# Side-chain preferences of a nanobody against thiamine phosphate synthase

A lone phenylalanine stands out among the loops that form this site on thiamine phosphate synthase from Caulobacteraceae. Around it lie prolines, alanines and a scattering of polar and charged side chains. The binder is a 119-residue nanobody, whose variable loops, CDR1, CDR2 and CDR3, supply most of the interface. Every structure and binding outcome described here is a computational prediction, and none has been measured experimentally.

Target sequence: MASKSEAEALARAAATLGRRAAREKRDARSADTRLPDLWFVTDPVRTPDPLAVAETLPRGSGVIYRAFGAADAETVGRTLAALARRRGLMLLVGADPVLARRIGAHGVHLPQRLMHLAPRLRARWPQWRLSCAAHDARAVVAAGRLRVDAVLLSPVFPSRSPSATRPLGPLRFASLVALARVPVYALGGVDAITARRLGLTGAVGLAAVDGLTPRASTTRIPAQTEACLSDLL

Starting nanobody: EVQLVESGGGVVQPGGSLRLSCAASGNTIGRYMNYWYRQAAGIERELIASISNVGYPSYVDSVKGRFTISRDNSENTMYLQMNSLRAEDTGLYYCATILPDEYDYVKVWGQGTLVTVSS

Backbone model:
């Protein structure tokens, strides 16, 4: 969870990475200037109210909306799409090109296991932005061969993600970025504090879940049946 | 390994009610997003309801106002109350949950319980 000032600091760290990446490339002005410096990635457990987080994002930020088949996926997705148009955000949908089309998203984000679908999506919707997740060197290299627009490389730092097993750390992260032929964003345990360790890694920006999720001012109290208290194991 | 077992299906007349249960092995009800799906003969499985880890229920239009998803975390059990049943509600009803698997989430399914709505 993050305060407003912590989320703003993370956004500034992402912008600094983007500016550094642009200076270090010969034609960096054309190299993905339309992609955000900062991505909010939704999570079905950690971000129960993704709209509230998206409302706080700076103009030009991105949202990766992962609905996981919720019954209200299209309703929430259409609201996110309208918000994105109003606030100048880029919206990608995780793993669901049909939903992406229905809500008018800017493209799709693919988990690593689905990266192989990128050429078909490019052929079918050439205007879409495509990003993918990668967790190791093979996936980073594969993303370049498949010509995705961006890679989210994770996990860089320890996090509350239920799937976070062994973080890369900034040194291994940087060596994987050096293998990439496409822009790389850091994800996993990224917040205002840990982002300071990424300045020389070659990352072009940041992605976060918890680092962008506001500490509750208790406005969601009616969800008292939230079973966090039921986790007695 | 998490297993989900549905029960409570049966034969009911139009306008009737049934309550389905989904018992989970392991502590999964209330920790992750949970779902009810149904499958009519010859048709692909369709989502009908979901409940978030914070207890927020959502429904597809065809069941809104008639079906209620709920859970009992102490029993590690989820429910589907089905009222005002119609012939088109006939099918095999499945519960599902997402669970973490390495770097992502995967969906785990029950075996299904049959609901027949017939006059």
């Amino acid at each position: 969870m993050a305060s407003k000032s912590e989320a703003e600091a993370l956004a500034r760290a992402a912008a600094t990475l983007g500016r550094r990446a642009a200076r270090e490339k010969r034609d960096a002005r054309s190299a993905d200037t339309r992609l955000p410096d900062l991505w909010f990635v939704t999570d079905p457990v950690r971000t129960p109210d993704p709209l509230a987080v998206a409302e706080t994002l700076p103009r030009g930020s991105g949202v990766i909306y992962r609905a996981f088949g919720a019954a209200d996926a299209e309703t929430v997705g259409r609201t996110l799409a309208a918000l994105a148009r109003r606030r100048g955000l880029m919206l990608l949908v995780g793993a669901d090109p049909v939903l992406a089309r229905r809500i008018g998203a800017h493209g799709v984000h693919l988990p690593q296991r689905l990266m192989h679908l990128a050429p078909r999506l490019r052929a079918r919707w050439p205007q879409w932005r495509l990003s993918c997740a990668a967790h190791d060197a093979r996936a980073v290299v594969a993303a370049g061969r498949l010509r995705v627009d961006a890679v989210l490389l994770s996990p860089v730092f320890p996090s509350r993600s239920p799937s976070a097993t062994r973080p890369l750390g900034p040194l291994r992260f940087a060596s994987l970025v050096a293998l990439a032929r496409v822009p790389v964003y850091a994800l996993g345990g990224v917040d205002a504090i840990t982002a300071r360790r990424l300045g020389l890694t070659g990352a072009v920006g940041l992605a976060a879940v918890d680092g962008l999720t506001p500490r509750a001012s208790t406005t969601r109290i009616p969800a008292q049946t939230e079973a966090c208290l039921s986790d007695l194991l | 390994e998490v297993q989900l077992v549905e029960s409570g299906g049966g034969v009911v007349q139009p306008g009737g009610s049934l309550r389905l249960s989904c018992a989970a092995s392991g502590n999964t009800i209330g920790r992750y997003m949970n779902y009810w799906y149904r499958q009519a003969a010859g048709i692909e499985r369709e989502l009908i309801a979901s409940i978030s880890n914070v207890g927020y229920p959502s429904y597809v239009d065809s069941v809104k106002g008639r079906f209620t998803i709920s859970r009992d975390n102490s029993e590690n059990t989820m429910y589907l109350q089905m009222n005002s049943l119609r012939a088109e509600d006939t099918g095999l009803y499945y519960c599902a949950t997402i669970l973490p698997d390495e770097y992502d989430y995967v969906k785990v399914w029950g075996q299904g319980t049959l609901v027949t709505v017939s006059s």

Numbering runs sequentially along each chain and follows no antibody convention, and the target's phenylalanine is F68. Each round compares a variant with the reference, the best design up to that point.

## Round 1: S52N

With S52N in CDR2, the nanobody comes out far behind the starting design in the prediction. S52 has no persistent contact with the target, and the asparagine variant cannot be placed reliably. No lost contact explains the result, although the larger amide may fit poorly beside the binder's N53, which does bond to the target.

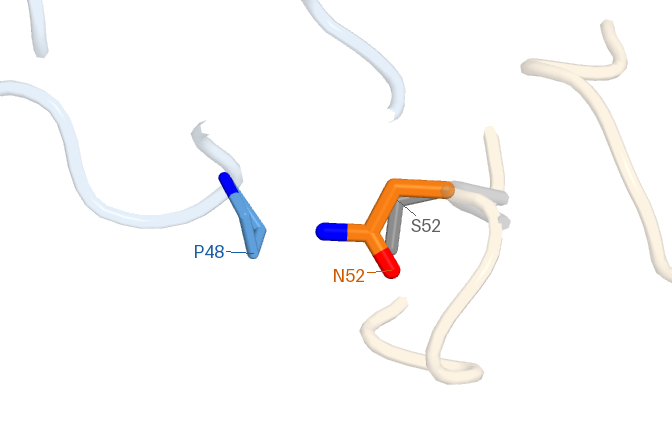
S52N near target P48, with the old side chain in gray, the new one in orange and target residues in blue. Throughout, dashed lines are the polar contacts of just the one model drawn; the text counts only contacts that most of the models share.

## Round 2: G30W

The CDR1 edit G30W underperforms severely in silico. Glycine makes no lasting contact here, and with tryptophan the binding arrangement becomes uncertain, so the contacts offer no explanation. The loop may need glycine's backbone freedom or simply lack room for an indole ring.

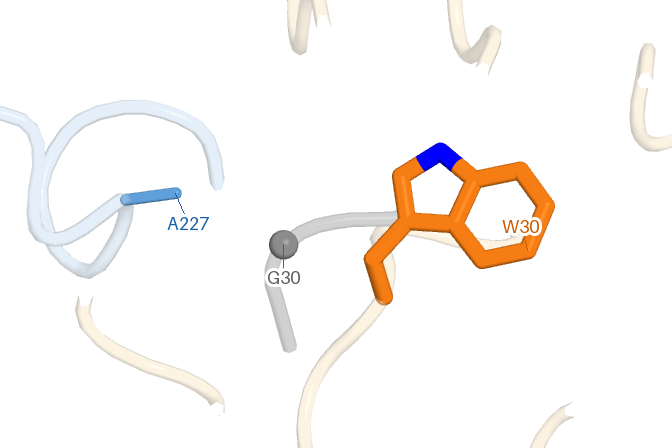
G30W, with the variant superimposed on the reference pose and target A227 drawn.

## Round 3: Y103F

The predicted effect of Y103F, in CDR3, is strongly negative. The tyrosine rests against target H135, whereas the phenylalanine variant has no dependable placement. Because the edit removes only the hydroxyl, that group appears important, though the reference contacts identify no hydrogen-bond partner for it.

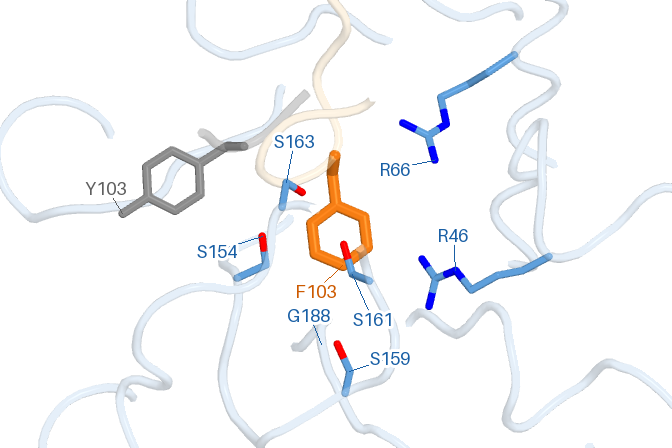
Y103F overlaid on the reference pose, with target residues including R66, S154, S159 and S163.

## Round 4: S58A

S58A, in CDR2, comes out ahead in the prediction and is carried forward. Serine lies against target A71 and D72 and forms a hydrogen bond to D72. Alanine keeps both neighbours while giving up the bond. A hydroxyl must shed water to bond across an interface, so one reading is that this bond earns little and a small nonpolar group fits more economically.

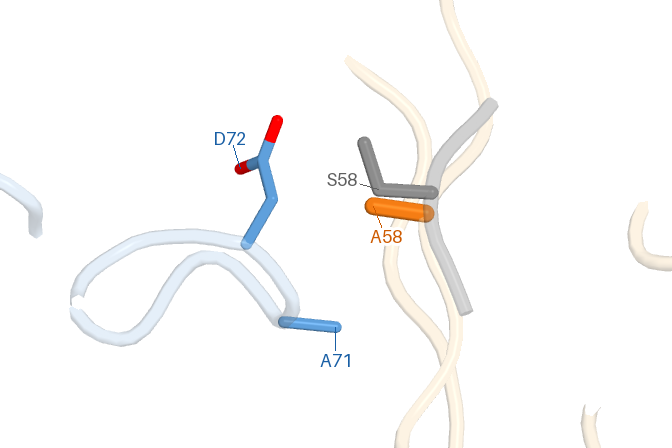
S58A beside target A71 and D72.

## Round 5: Y103Q

Y103Q leaves the design far behind the new reference in the prediction. The CDR3 tyrosine now touches target P155 as well as H135, but with glutamine no reliable complex emerges. Glutamine offers polarity without a ring, and phenylalanine offers a ring without polarity. Together they suggest that the position needs both features of tyrosine.

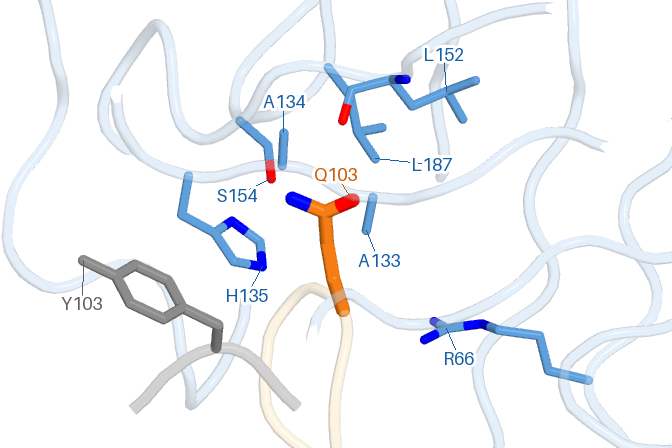
Y103Q superimposed on the reference pose, with target residues including R66, H135, L152 and S154.

## Round 6: Y56K

The CDR2 edit Y56K outperforms the reference in silico and is retained alongside S58A. Tyrosine only grazes target D72, while lysine forms a salt bridge with it. The gain plausibly comes from a flexible, positively charged side chain reaching a carboxylate that has had no hydrogen bond from binder position 58 since S58A.

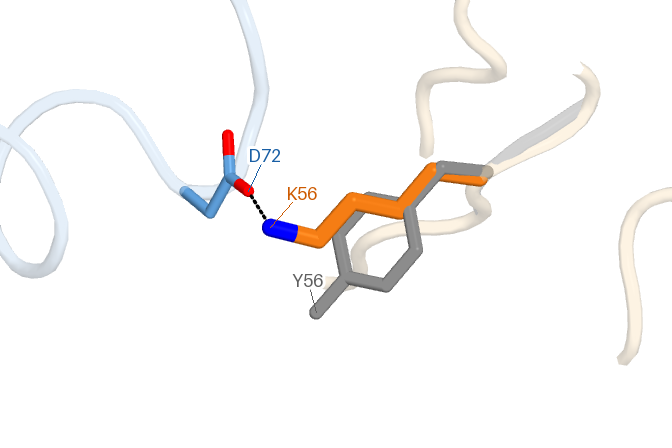
Y56K and target D72.

## Round 7: E102Q

E102Q, in CDR3, comes out about level in the prediction, so the reference keeps glutamate. E102 brushes target S163, A164 and T165, and Q102 makes a backbone hydrogen bond to T165. Neither that bond nor the loss of charge yields a clear benefit, which shows that an added contact need not improve a design.

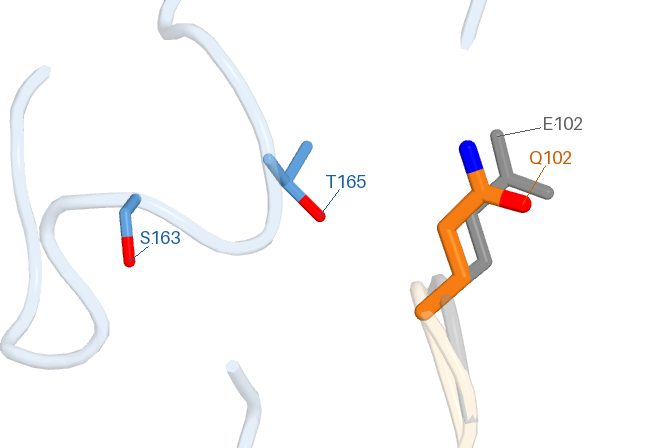
E102Q with target S163 and T165.

## Round 8: N53F

For N53F in CDR2, the predicted effect is large and negative. Asparagine sits against target V45 and hydrogen-bonds to its backbone. The phenylalanine side chain cannot make that bond and instead meets target P44 and F68, with the nanobody shifting position.

In the shifted complex, binder M33 gains contact with target F68, and binder D104 with target P111. Binder V54 moves from target P48 to V45. Meanwhile, the binder loses its K56 salt bridge to D72 and its I98 contact with P44. The asparagine probably helps keep the interface aligned, and the new hydrophobic contacts seem not to compensate for its loss.

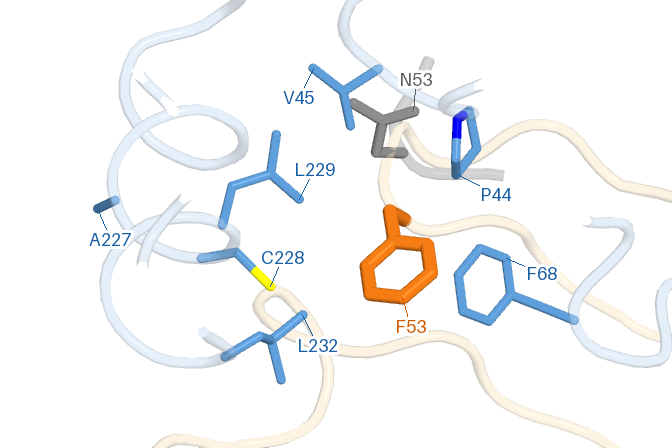
N53F with target residues including P44, V45, F68 and L229.

## Round 9: A58Y

A58Y underperforms by a wide margin in silico. Alanine fits against target A71 and D72, whereas tyrosine at this CDR2 position leaves the complex poorly defined. With alanine ahead of serine and tyrosine far behind alanine, the likely requirement is a small side chain where the two proteins approach closely.

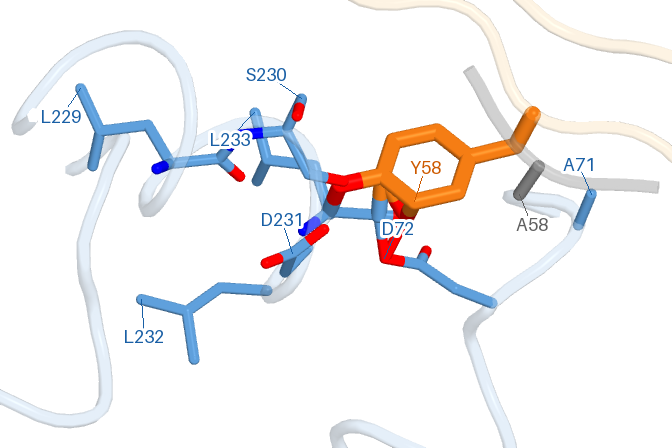
A58Y with target A71, D72 and the segment from L229 to L233.

## Round 10: Y32A

The CDR1 variant Y32A falls well behind the reference in the prediction. Tyrosine lies against target V45, and truncating it to alanine leaves no trustworthy pose. A methyl group probably cannot replace the broad surface that the ring offers to the valine.

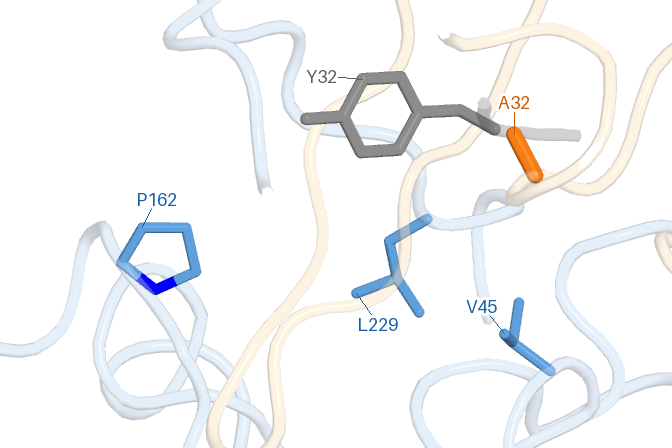
Y32A with target V45, P162 and L229.

## Round 11: R31K

R31K, also in CDR1, has an essentially neutral predicted effect and is not carried forward. Arginine and lysine each make only glancing contact with target V45. The result fits a peripheral position where either long, positively charged side chain serves.

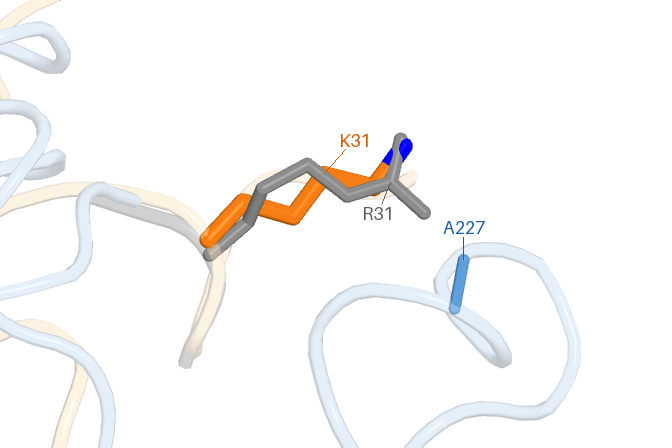
R31K with target A227.

## Round 12: P100L

In CDR3, P100L has a sharply negative predicted effect. Proline nestles against target P162 and S163, while the leucine variant cannot be positioned with confidence. Leucine is also nonpolar, but it is bulkier and lacks the ring that restrains proline's backbone. Either difference could disturb the loop.

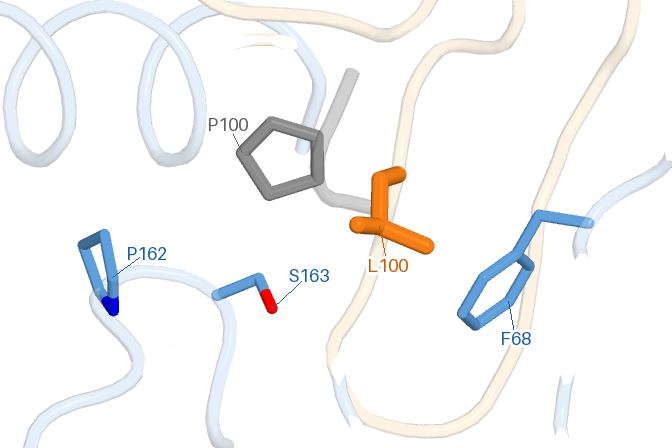
P100L with target F68, P162 and S163.

## Round 13: I98L

I98L, in CDR3, comes out ahead in the prediction and joins the reference. Isoleucine contacts target P44, and leucine keeps that contact while also reaching F68. The two side chains are isomers, but leucine branches one carbon farther from the backbone. That shape apparently brings nonpolar surface to the target's aromatic ring without adding bulk.

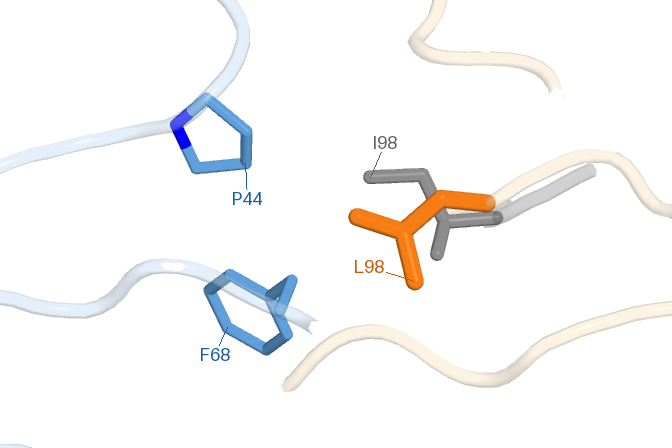
I98L beside target P44 and F68.

## Round 14: P100F

P100F underperforms heavily in silico. The reference proline again lies against target P162 and S163, and phenylalanine gives no reliable arrangement. Since both an aliphatic and an aromatic replacement fare poorly, this CDR3 position seems to depend on proline's compactness or rigidity more than on hydrophobicity.

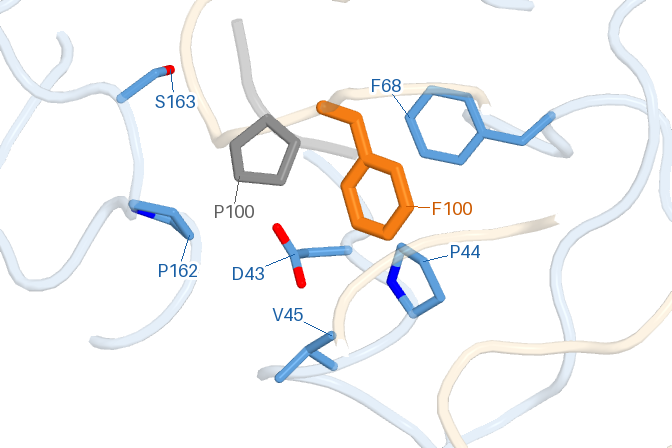
P100F with target residues including P44, F68, P162 and S163.

## The best design and what the target favors

The best design of the series carries Y56K+S58A+I98L. It comes out far ahead of the starting nanobody in the prediction, and its interface is modelled with confidence.

Final nanobody: EVQLVESGGGVVQPGGSLRLSCAASGNTIGRYMNYWYRQAAGIERELIASISNVGKPAYVDSVKGRFTISRDNSENTMYLQMNSLRAEDTGLYYCATLLPDEYDYVKVWGQGTLVTVSS

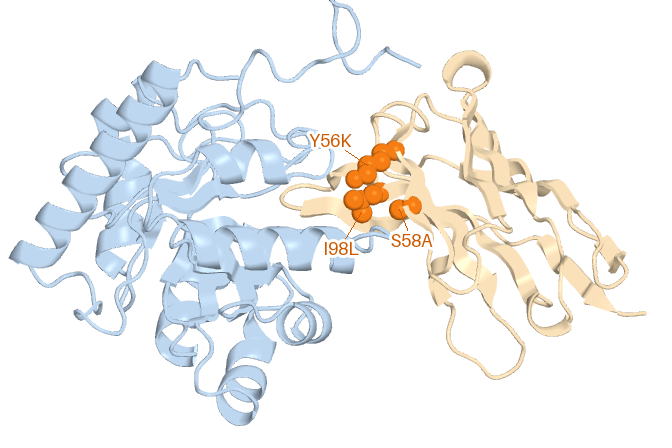
The whole final complex, with the target in pale blue, the binder in pale orange and side chains that differ from the start as orange spheres.

Around target P44, V45 and F68, the predictions favor closely fitted nonpolar surface supported by hydrogen bonds. On the binder, this means leucine at 98, the tyrosine ring at 32 and asparagine at 53, which bonds to the V45 backbone. Near target A71 and D72, they favor a small alanine at binder position 58 and a positively charged lysine at 56. In CDR3, they favor proline at 100 against target P162 and S163, and tyrosine at 103 against target H135 and P155.

Other binder residues contribute to the modelled interface, although no edit tests their preferences. Y105 hydrogen-bonds to target D43 and touches P44, V45, F68 and P162, while binder D104 forms a salt bridge with target R113. The binder's Y35 and S50 bond to the target backbone at F68 and A71, respectively. Its M33, L47 and V54 supply nonpolar contact with target A70, A71 and P48, in that order.

The predictions argue against bulky replacements at binder positions 30, 53, 58 and 100, against asparagine at 52, and against removing the ring of Y32 or the hydroxyl of Y103. Conservative edits at 31 and 102 make little difference. Overall, they favor a binder that preserves its compact loop residues and contacting tyrosines, pairs target D72 with a positive charge, and reaches target F68 with a well-shaped aliphatic side chain.